Designing a nanobody against a DUF4168 protein

The binder covers a mostly helical surface of a DUF4168 domain-containing protein from Acetobacteraceae, where aliphatic side chains lie among glutamines and charged residues. All structures and outcomes here come from computation, not experiment.

Target sequence: MENDMASFQTGNSGDAQPGSRPDNDMVSRVGVAAGKIALIQQEFTIQAQAETESDAREALAARARADAERAIDEQGISIQDYNAVLTAAETDKDLEQRLLEAAREVI

Starting nanobody: QVQLVESGGGLVQAGGSLRLSCAASGIIDSIFYVGWYRQAPGKERELVAGIDSGSGRTYYADSVKGRFTISRDNAKNTVYLQMNSLKPEDTAVYYCAARLILKPWEIYWGQGTQVTVSS

The two are predicted to dock like this:
């Protein structure tokens, strides 16, 4: 159940845009969205653990996905840009730290 | 890269106590949640207890509430599960798990530690 949510943007773009570093405003927006999404996932995990009905678990997963997409949209960024920034952070330690700082402000 | 190492499992008589430890290393600032899961033979892995890295808020499954306590020692980057009043039905492999802020849908597992409660 939980691993069904592991690839938030599966089958869509998938291609990170290499090279460009996001500006400070983009880093802040992505970090805030990431922090909100971490909280959404945590609530889903706890709720799904208590749920034994398959249909109800799927409804919880669908709500978590919608909430995650809303968190990204509320920051004024596309899902593609969100994923590209997170992918870039995998090989850019300074970017990763800036994202974590922004995310921690909402966690 | 986050690595989790569990310790403290073993054989104990019913009514006894054990303390499990989960030591984290690597990029530990990225962890926002640590949970203890268990899996008994023939059963699904279940979340037993968890703790938020920020708020310190805890969760317990009903089956262990009042008997198990999760706690955190930030200086040692270690999360503990104190298990009191152990019952044979607590027999399972216990796994430490972490979730990372920037990859919240992934779960990072330790290798597990066996807890066996004899009657």
């Amino acid at each position: 159940m939980e691993n069904d949510m592991a690839s938030f943007q599966t089958g869509n773009s998938g291609d990170a845009q290499p090279g460009s570093r996001p500006d400070n405003d983009m880093v802040s927006r992505v970090g805030v969205a990431a922090g909100k999404i971490a909280l959404i996932q945590q609530e889903f995990t706890i709720q799904a653990q208590a749920e034994t009905e398959s249909d109800a678990r799927e409804a919880l997963a669908a709500r978590a996905r919608a909430d995650a997409e809303r968190a990204i949209d509320e920051q004024g960024i596309s899902i593609q840009d969100y994923n590209a920034v997170l992918t870039a952070a995998e090989t850019d330690k300074d970017l990763e730290q800036r994202l974590l700082e922004a995310a921690r402000e909402v966690i | 890269q986050v690595q989790l190492v569990e310790s403290g499992g073993g054989l104990v008589q019913a009514g006894g106590s054990l303390r499990l430890s989960c030591a984290a290393s690597g990029i530990i600032d990225s962890i926002f949640y640590v949970g203890w899961y268990r899996q008994a033979p023939g059963k699904e892995r279940e979340l037993v207890a968890g703790i938020d890295s920020g708020s310190g808020r805890t969760y317990y499954a009903d089956s262990v509430k009042g008997r198990f306590t999760i706690s955190r020692d930030n200086a040692k980057n270690t999360v503990y599960l104190q298990m009191n009043s152990l019952k044979p039905e607590d027999t399972a492999v216990y796994y430490c798990a972490a979730r990372l802020i920037l990859k919240p849908w992934e779960i990072y597992w330790g290798q597990g530690t066996q807890v066996t409660v004899s009657s």

Numbering is sequential along each chain, not by an antibody scheme. Each candidate is made from and compared with the parent, the best design so far, and succeeds it only if predicted to bind better.

1. L102R changes a CDR3 leucine that rests against the target's Leu99 and Leu100. The replacement is predicted to impair binding severely. No reliable pose emerges, probably because a charged side chain is a poor partner for two leucines.

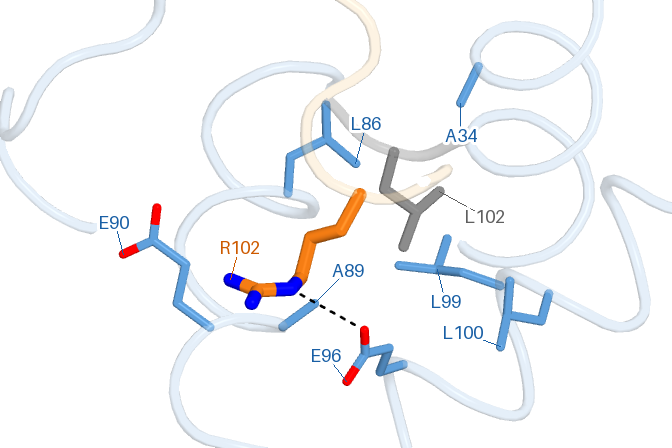
L102R near target Leu99 and Leu100, with the old side chain gray, the new one orange and target residues blue. In every panel, a dashed line is a polar contact in that particular model; only those that persist from model to model count as bonds in the text.

2. D52A/L102D/P104F alters Asp52 in CDR2, which grazes target Gln42, along with Leu102 and Pro104, which sits against target Ile37, Ala38 and Gln41. The modelled interface becomes far weaker, and the binder cannot be placed with confidence. Burying a carboxylate could be costly, but the three effects cannot be separated.

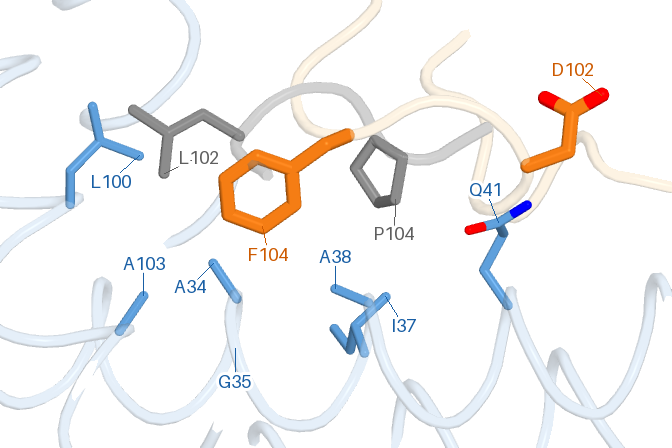
P104F and L102D with target Ile37, Ala38, Gln41 and Leu100.

3. P104Y replaces that same proline alone. According to the prediction, the variant binds much worse than the parent. Tyrosine touches target Gln9 and Ile37 but leaves Ala38 and Gln41, and binder Arg99 loses its hydrogen bond to Gln41. Proline's compact ring and constrained backbone may both matter.

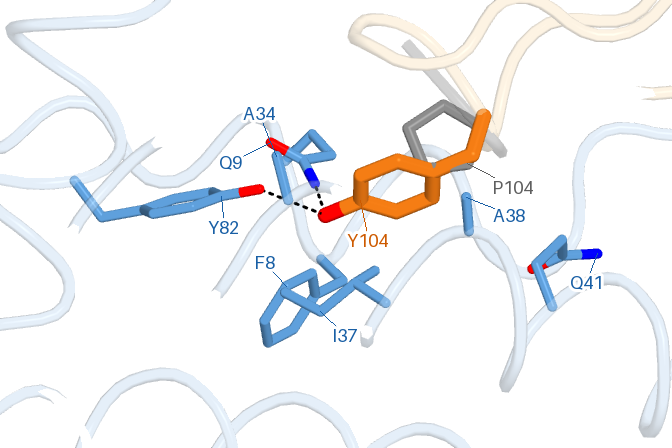
P104Y with target Gln9, Ile37, Ala38 and Gln41.

4. I27D/I101L/K103G changes Ile27, which brushes target Glu96; Ile101, which lies on Leu100, Arg104 and Ile107; and Lys103, which forms a salt bridge with Glu90. Computed binding falls far below the parent's. The binder adopts another pose, with its Leu101 on target Arg65 and Ala68, Gly103 just reaching Gln41, and Asp27 making no lasting contact. Losing the salt bridge is one possible cause among several.

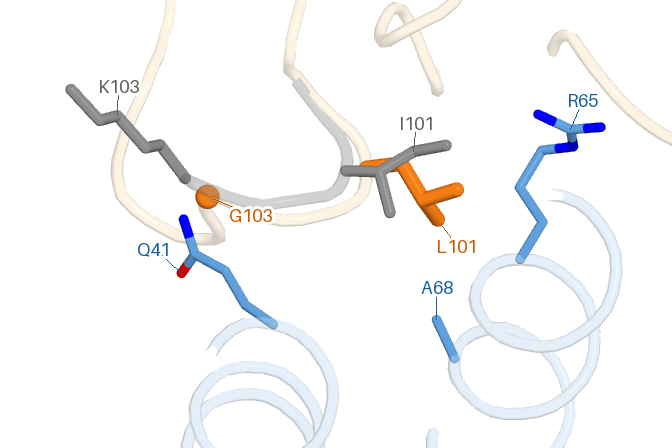
I101L and K103G with target Gln41, Arg65 and Ala68, the old binder overlaid on the new pose.

5. L102P returns to the leucine facing target Leu99 and Leu100. With this replacement, predicted binding goes down sharply, and no dependable pose is found. Proline is nonpolar, but it likely lacks leucine's reach and may distort the loop.

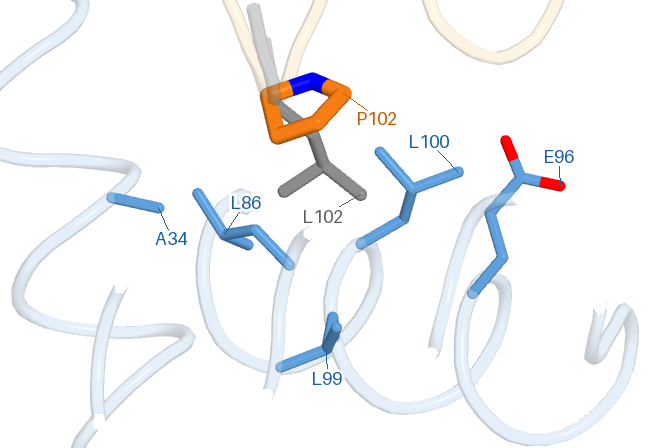
L102P with target Leu99 and Leu100, the variant overlaid on the earlier pose.

6. P104W puts tryptophan where proline meets target Ile37, Ala38 and Gln41. It is predicted to impair binding greatly. The model settles on no convincing pose, suggesting that the site or the loop cannot accommodate so large a ring.

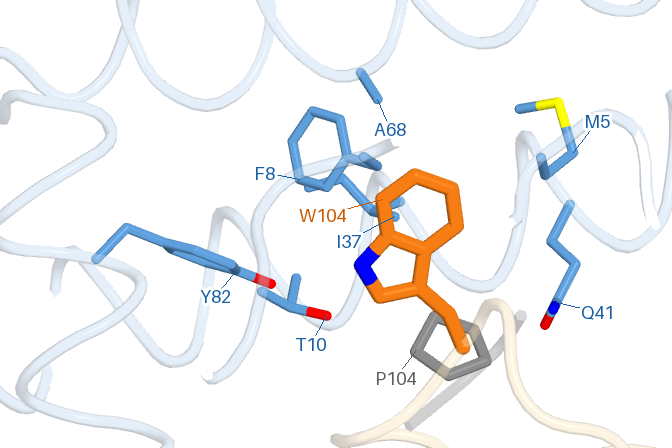
P104W with target Met5, Phe8, Ile37 and Gln41.

7. F32N replaces a CDR1 phenylalanine lying against target Ala38. The interface is expected to become stronger, and this candidate becomes the parent. Asparagine only lightly touches Ala38, Gln42 and Ile107. A small amide may suit the neighbouring glutamine, though these faint contacts do not explain the gain.

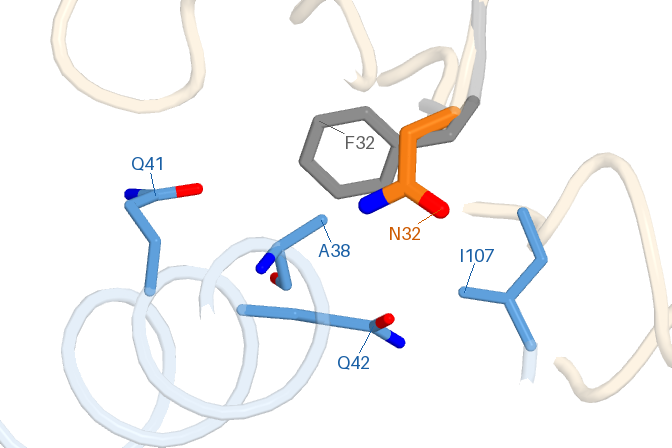
F32N with target Ala38, Gln41, Gln42 and Ile107.

8. R99Q removes the charge from a CDR3 residue resting on target Gln41. According to the prediction, the variant binds about as well as the parent, which is kept. Glutamine lies against Gln42, and binder Asn32 gains a hydrogen bond to that residue. Meanwhile, binder Leu102 loses target Leu86, and Trp105 loses Met5 and Gln41. The gains and losses may cancel.

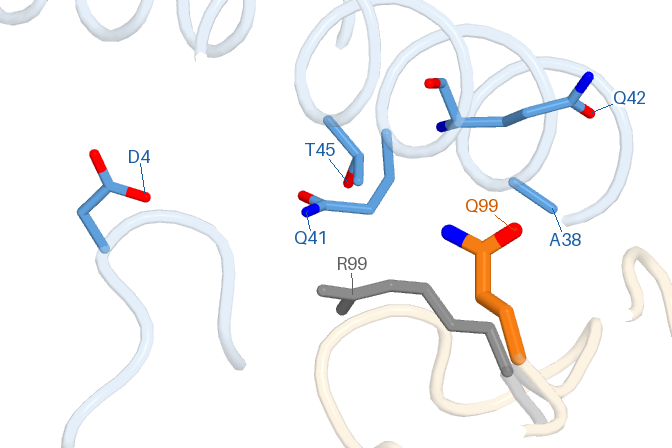
R99Q with target Ala38, Gln41, Gln42 and Thr45.

9. I27L/S30T/W105A changes Ile27 beside target Glu96, Ser30 on Leu100, and Trp105 on Met5, Ile37 and Gln41. Modelled binding is far poorer than the parent's. Leu27 has no stable contact, Thr30 skims Glu96, Leu100 and Arg104, and Ala105 just reaches Gln41. Packing thins at two sites, but no single replacement can be blamed.

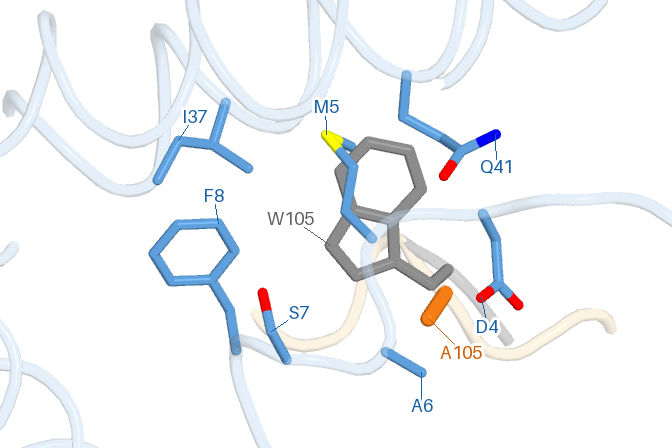
W105A with target Met5, Ile37 and Gln41.

10. S30A removes the hydroxyl from the serine against target Leu100. Predicted binding stays essentially flat, so serine remains. Alanine keeps the contact, which suggests that the hydroxyl contributes little.

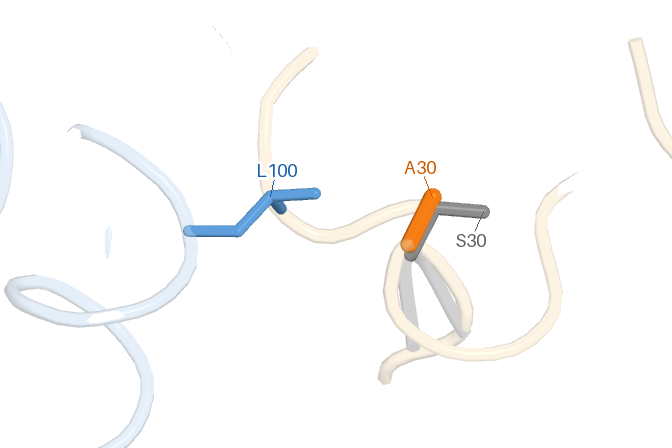
S30A with target Leu100.

11. S30A/I101N/L102A alters three residues that touch target Leu100, with Ile101 also reaching Arg104 and Ile107, and Leu102 reaching Leu86 and Leu99. The combination is predicted to impair binding heavily and yields no trustworthy pose. Since S30A alone is tolerated, the likely cause is the loss of hydrophobic bulk in CDR3.

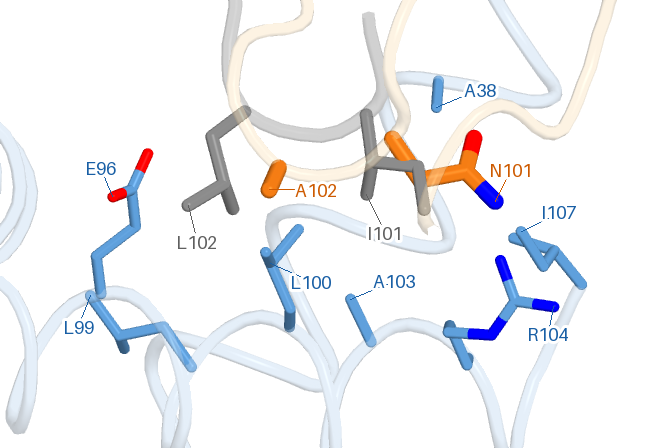
L102A and I101N with target Leu99, Leu100, Arg104 and Ile107, the variant overlaid on the earlier pose.

12. I31F enlarges a CDR1 residue that only brushes target Arg104. The computed interface becomes weaker. Phenylalanine makes no lasting contact, while binder Asn32 settles onto Ala38 and Leu102 leaves Leu86. The effect may be indirect, through the shape of the loop.

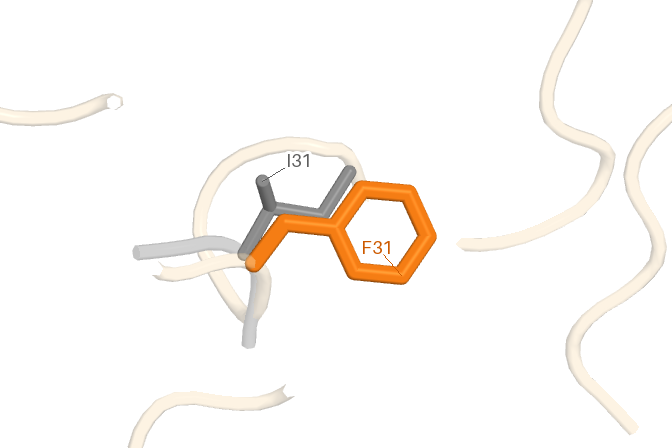
I31F, with no target residue close enough to draw.

13. N32Y/D52N/W105E changes Asn32, lightly touching target Ala38, Gln42 and Ile107; Asp52, now hydrogen-bonded to Gln42; and Trp105, on Met5, Ile37 and Gln41. The variant is predicted to bind much as the parent does and is not kept. Tyr32 lies against Ala38 and Gln42 and bonds to the Ala38 backbone, while Asn52 and Glu105 make only glancing contacts. Binder Arg99 gains hydrogen bonds to Gln42 and Thr45, which perhaps offset the lost tryptophan packing.

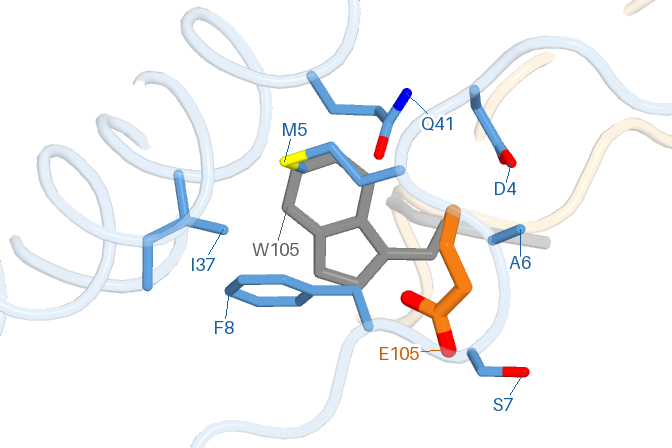
W105E with target Asp4, Met5, Ile37 and Gln41.

14. Y59F takes the hydroxyl off a CDR2 tyrosine resting on target Ile46. Expected binding roughly equals the parent's, and tyrosine stays. Phenylalanine meets Ile46 too, so the ring appears to be sufficient.

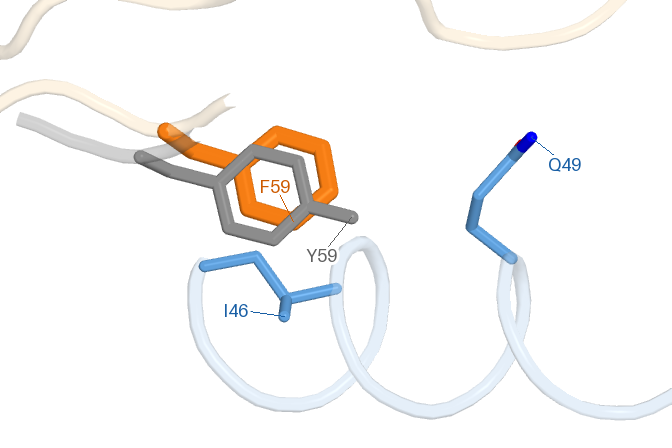
Y59F with target Ile46 and Gln49.

15. P104I places a branched aliphatic side chain at the proline touching target Ile37, Ala38 and Gln41. Predicted binding drops steeply. Isoleucine retains all three contacts, although binder Trp105 loses Met5. The contacts hardly account for so large a fall, which points to a role for proline in shaping CDR3.

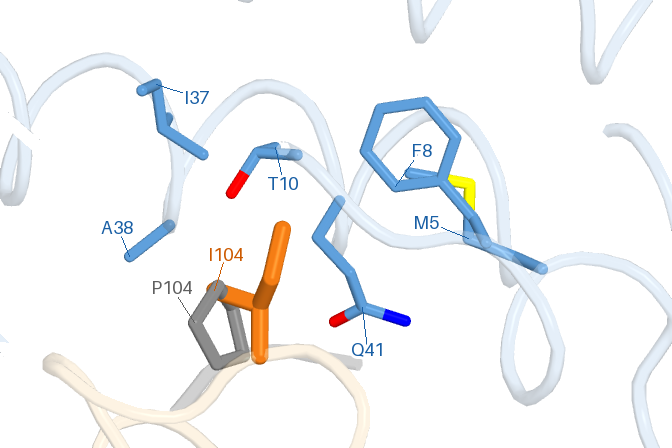
P104I with target Met5, Ile37, Ala38 and Gln41.

16. G54V adds a side chain at a CDR2 position with no lasting target contact. It is predicted to improve binding, and the new parent carries F32N/G54V. Valine lies against target Arg104 and Ile107, and binder Tyr33 gains a hydrogen bond to Gln41. The added methyl groups probably cover exposed nonpolar surface, including the arginine's aliphatic stem.

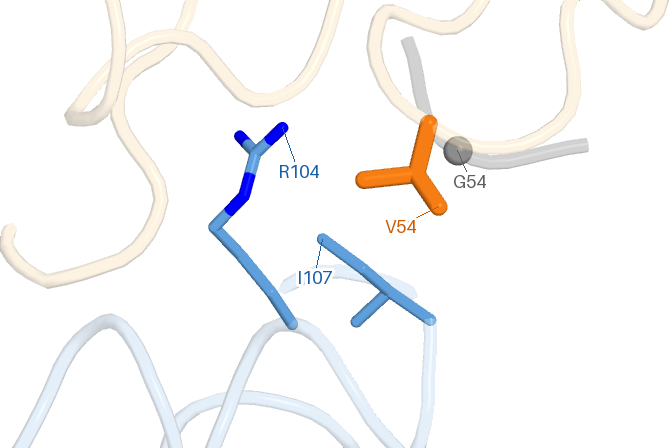
G54V with target Arg104 and Ile107.

17. S30R/Y33L/R99N changes Ser30 on target Leu100, Tyr33, which bonds to Gln41 and rests on Gln42, and Arg99 on Gln41. The modelled interface becomes much weaker. The pose shifts, and Arg30 pairs with target Glu96 but approaches the like-charged Lys93. Leu33 scarcely reaches Gln42, Asn99 has no stable contact, and hydrogen bonds from binder Asn32, Leu47 and Asp52 disappear. The new salt bridge and a backbone bond from Ile51 to Gln42 apparently cannot compensate.

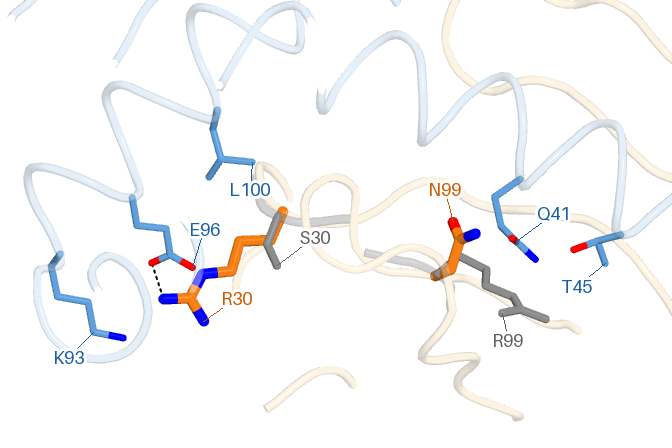
S30R and R99N with target Gln41, Lys93, Glu96 and Leu100.

18. I31L swaps the isoleucine grazing target Arg104 for its isomer. According to the prediction, the variant binds worse than the parent. Leucine makes no lasting contact, binder Val54 and Ile101 lose Arg104, and Tyr33 loses its bond to Gln41. Together with I31F, this suggests that isoleucine's β-branched shape helps position its neighbours.

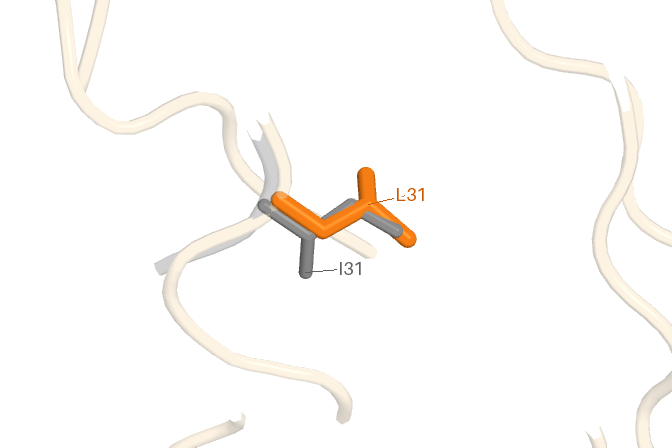
I31L, with no target residue near enough to show.

19. D52N/R99Q/W105A changes Asp52, hydrogen-bonded to target Gln42; Arg99, on Gln41; and Trp105, on Met5, Ile37 and Gln41. Computed binding surpasses the parent's, and all three replacements are kept. Asn52 preserves the bond to Gln42, Gln99 bonds to the Ala38 backbone and lies against Gln41 and Gln42, and Ala105 only skims Gln41. Binder Asn32 gains a bond to Gln42, while Tyr33 loses its bond to Gln41. A network of amides may be responsible, but R99Q alone was neutral in an earlier parent, and no one replacement can take the credit.

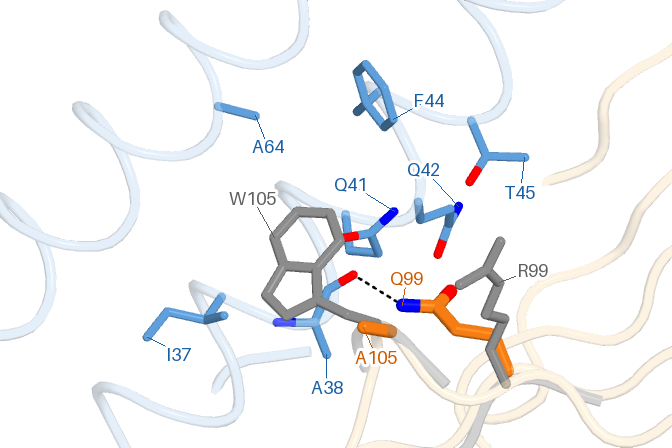
W105A and R99Q with target Ile37, Ala38, Gln41 and Gln42.

The best design overall is F32N/D52N/G54V/R99Q/W105A. It has a confidently modelled interface and is predicted to bind far better than the starting nanobody.

Final sequence: QVQLVESGGGLVQAGGSLRLSCAASGIIDSINYVGWYRQAPGKERELVAGINSVSGRTYYADSVKGRFTISRDNAKNTVYLQMNSLKPEDTAVYYCAAQLILKPAEIYWGQGTQVTVSS

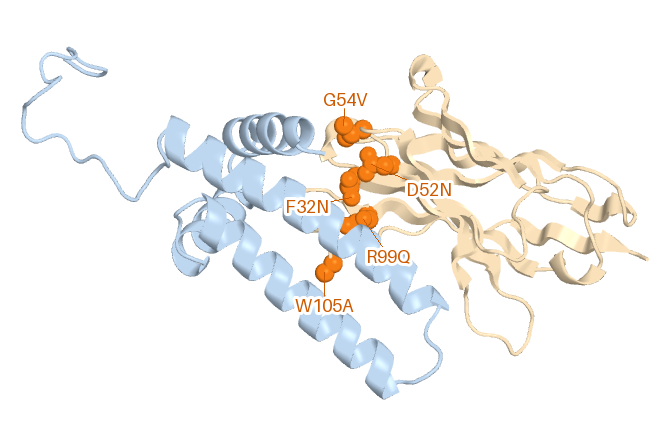
The final complex, with the target pale blue, the binder pale orange and side chains that differ from the start as orange spheres.

The predictions favor a binder that covers the target's Leu99, Leu100, Arg104 and Ile107 with aliphatic side chains, here Ile101, Leu102 and Val54. Around target Ala38, Gln41 and Gln42, they favor proline at binder position 104 and hydrogen-bonding partners, here amides at 32, 52 and 99, alongside Tyr33. The best design also retains the salt bridge from Lys103 to target Glu90 and backbone hydrogen bonds from Asp29 to Arg104 and from Leu47 to Gln49, though none is tested in isolation.

Binder position 30 accepts serine or alanine, position 59 accepts tyrosine or phenylalanine, and Trp105 can be dispensable in the right company. The predictions argue against charge or a shortened side chain at 102, larger residues in place of Pro104, and even a conservative replacement of Ile31, despite how little it touches the target.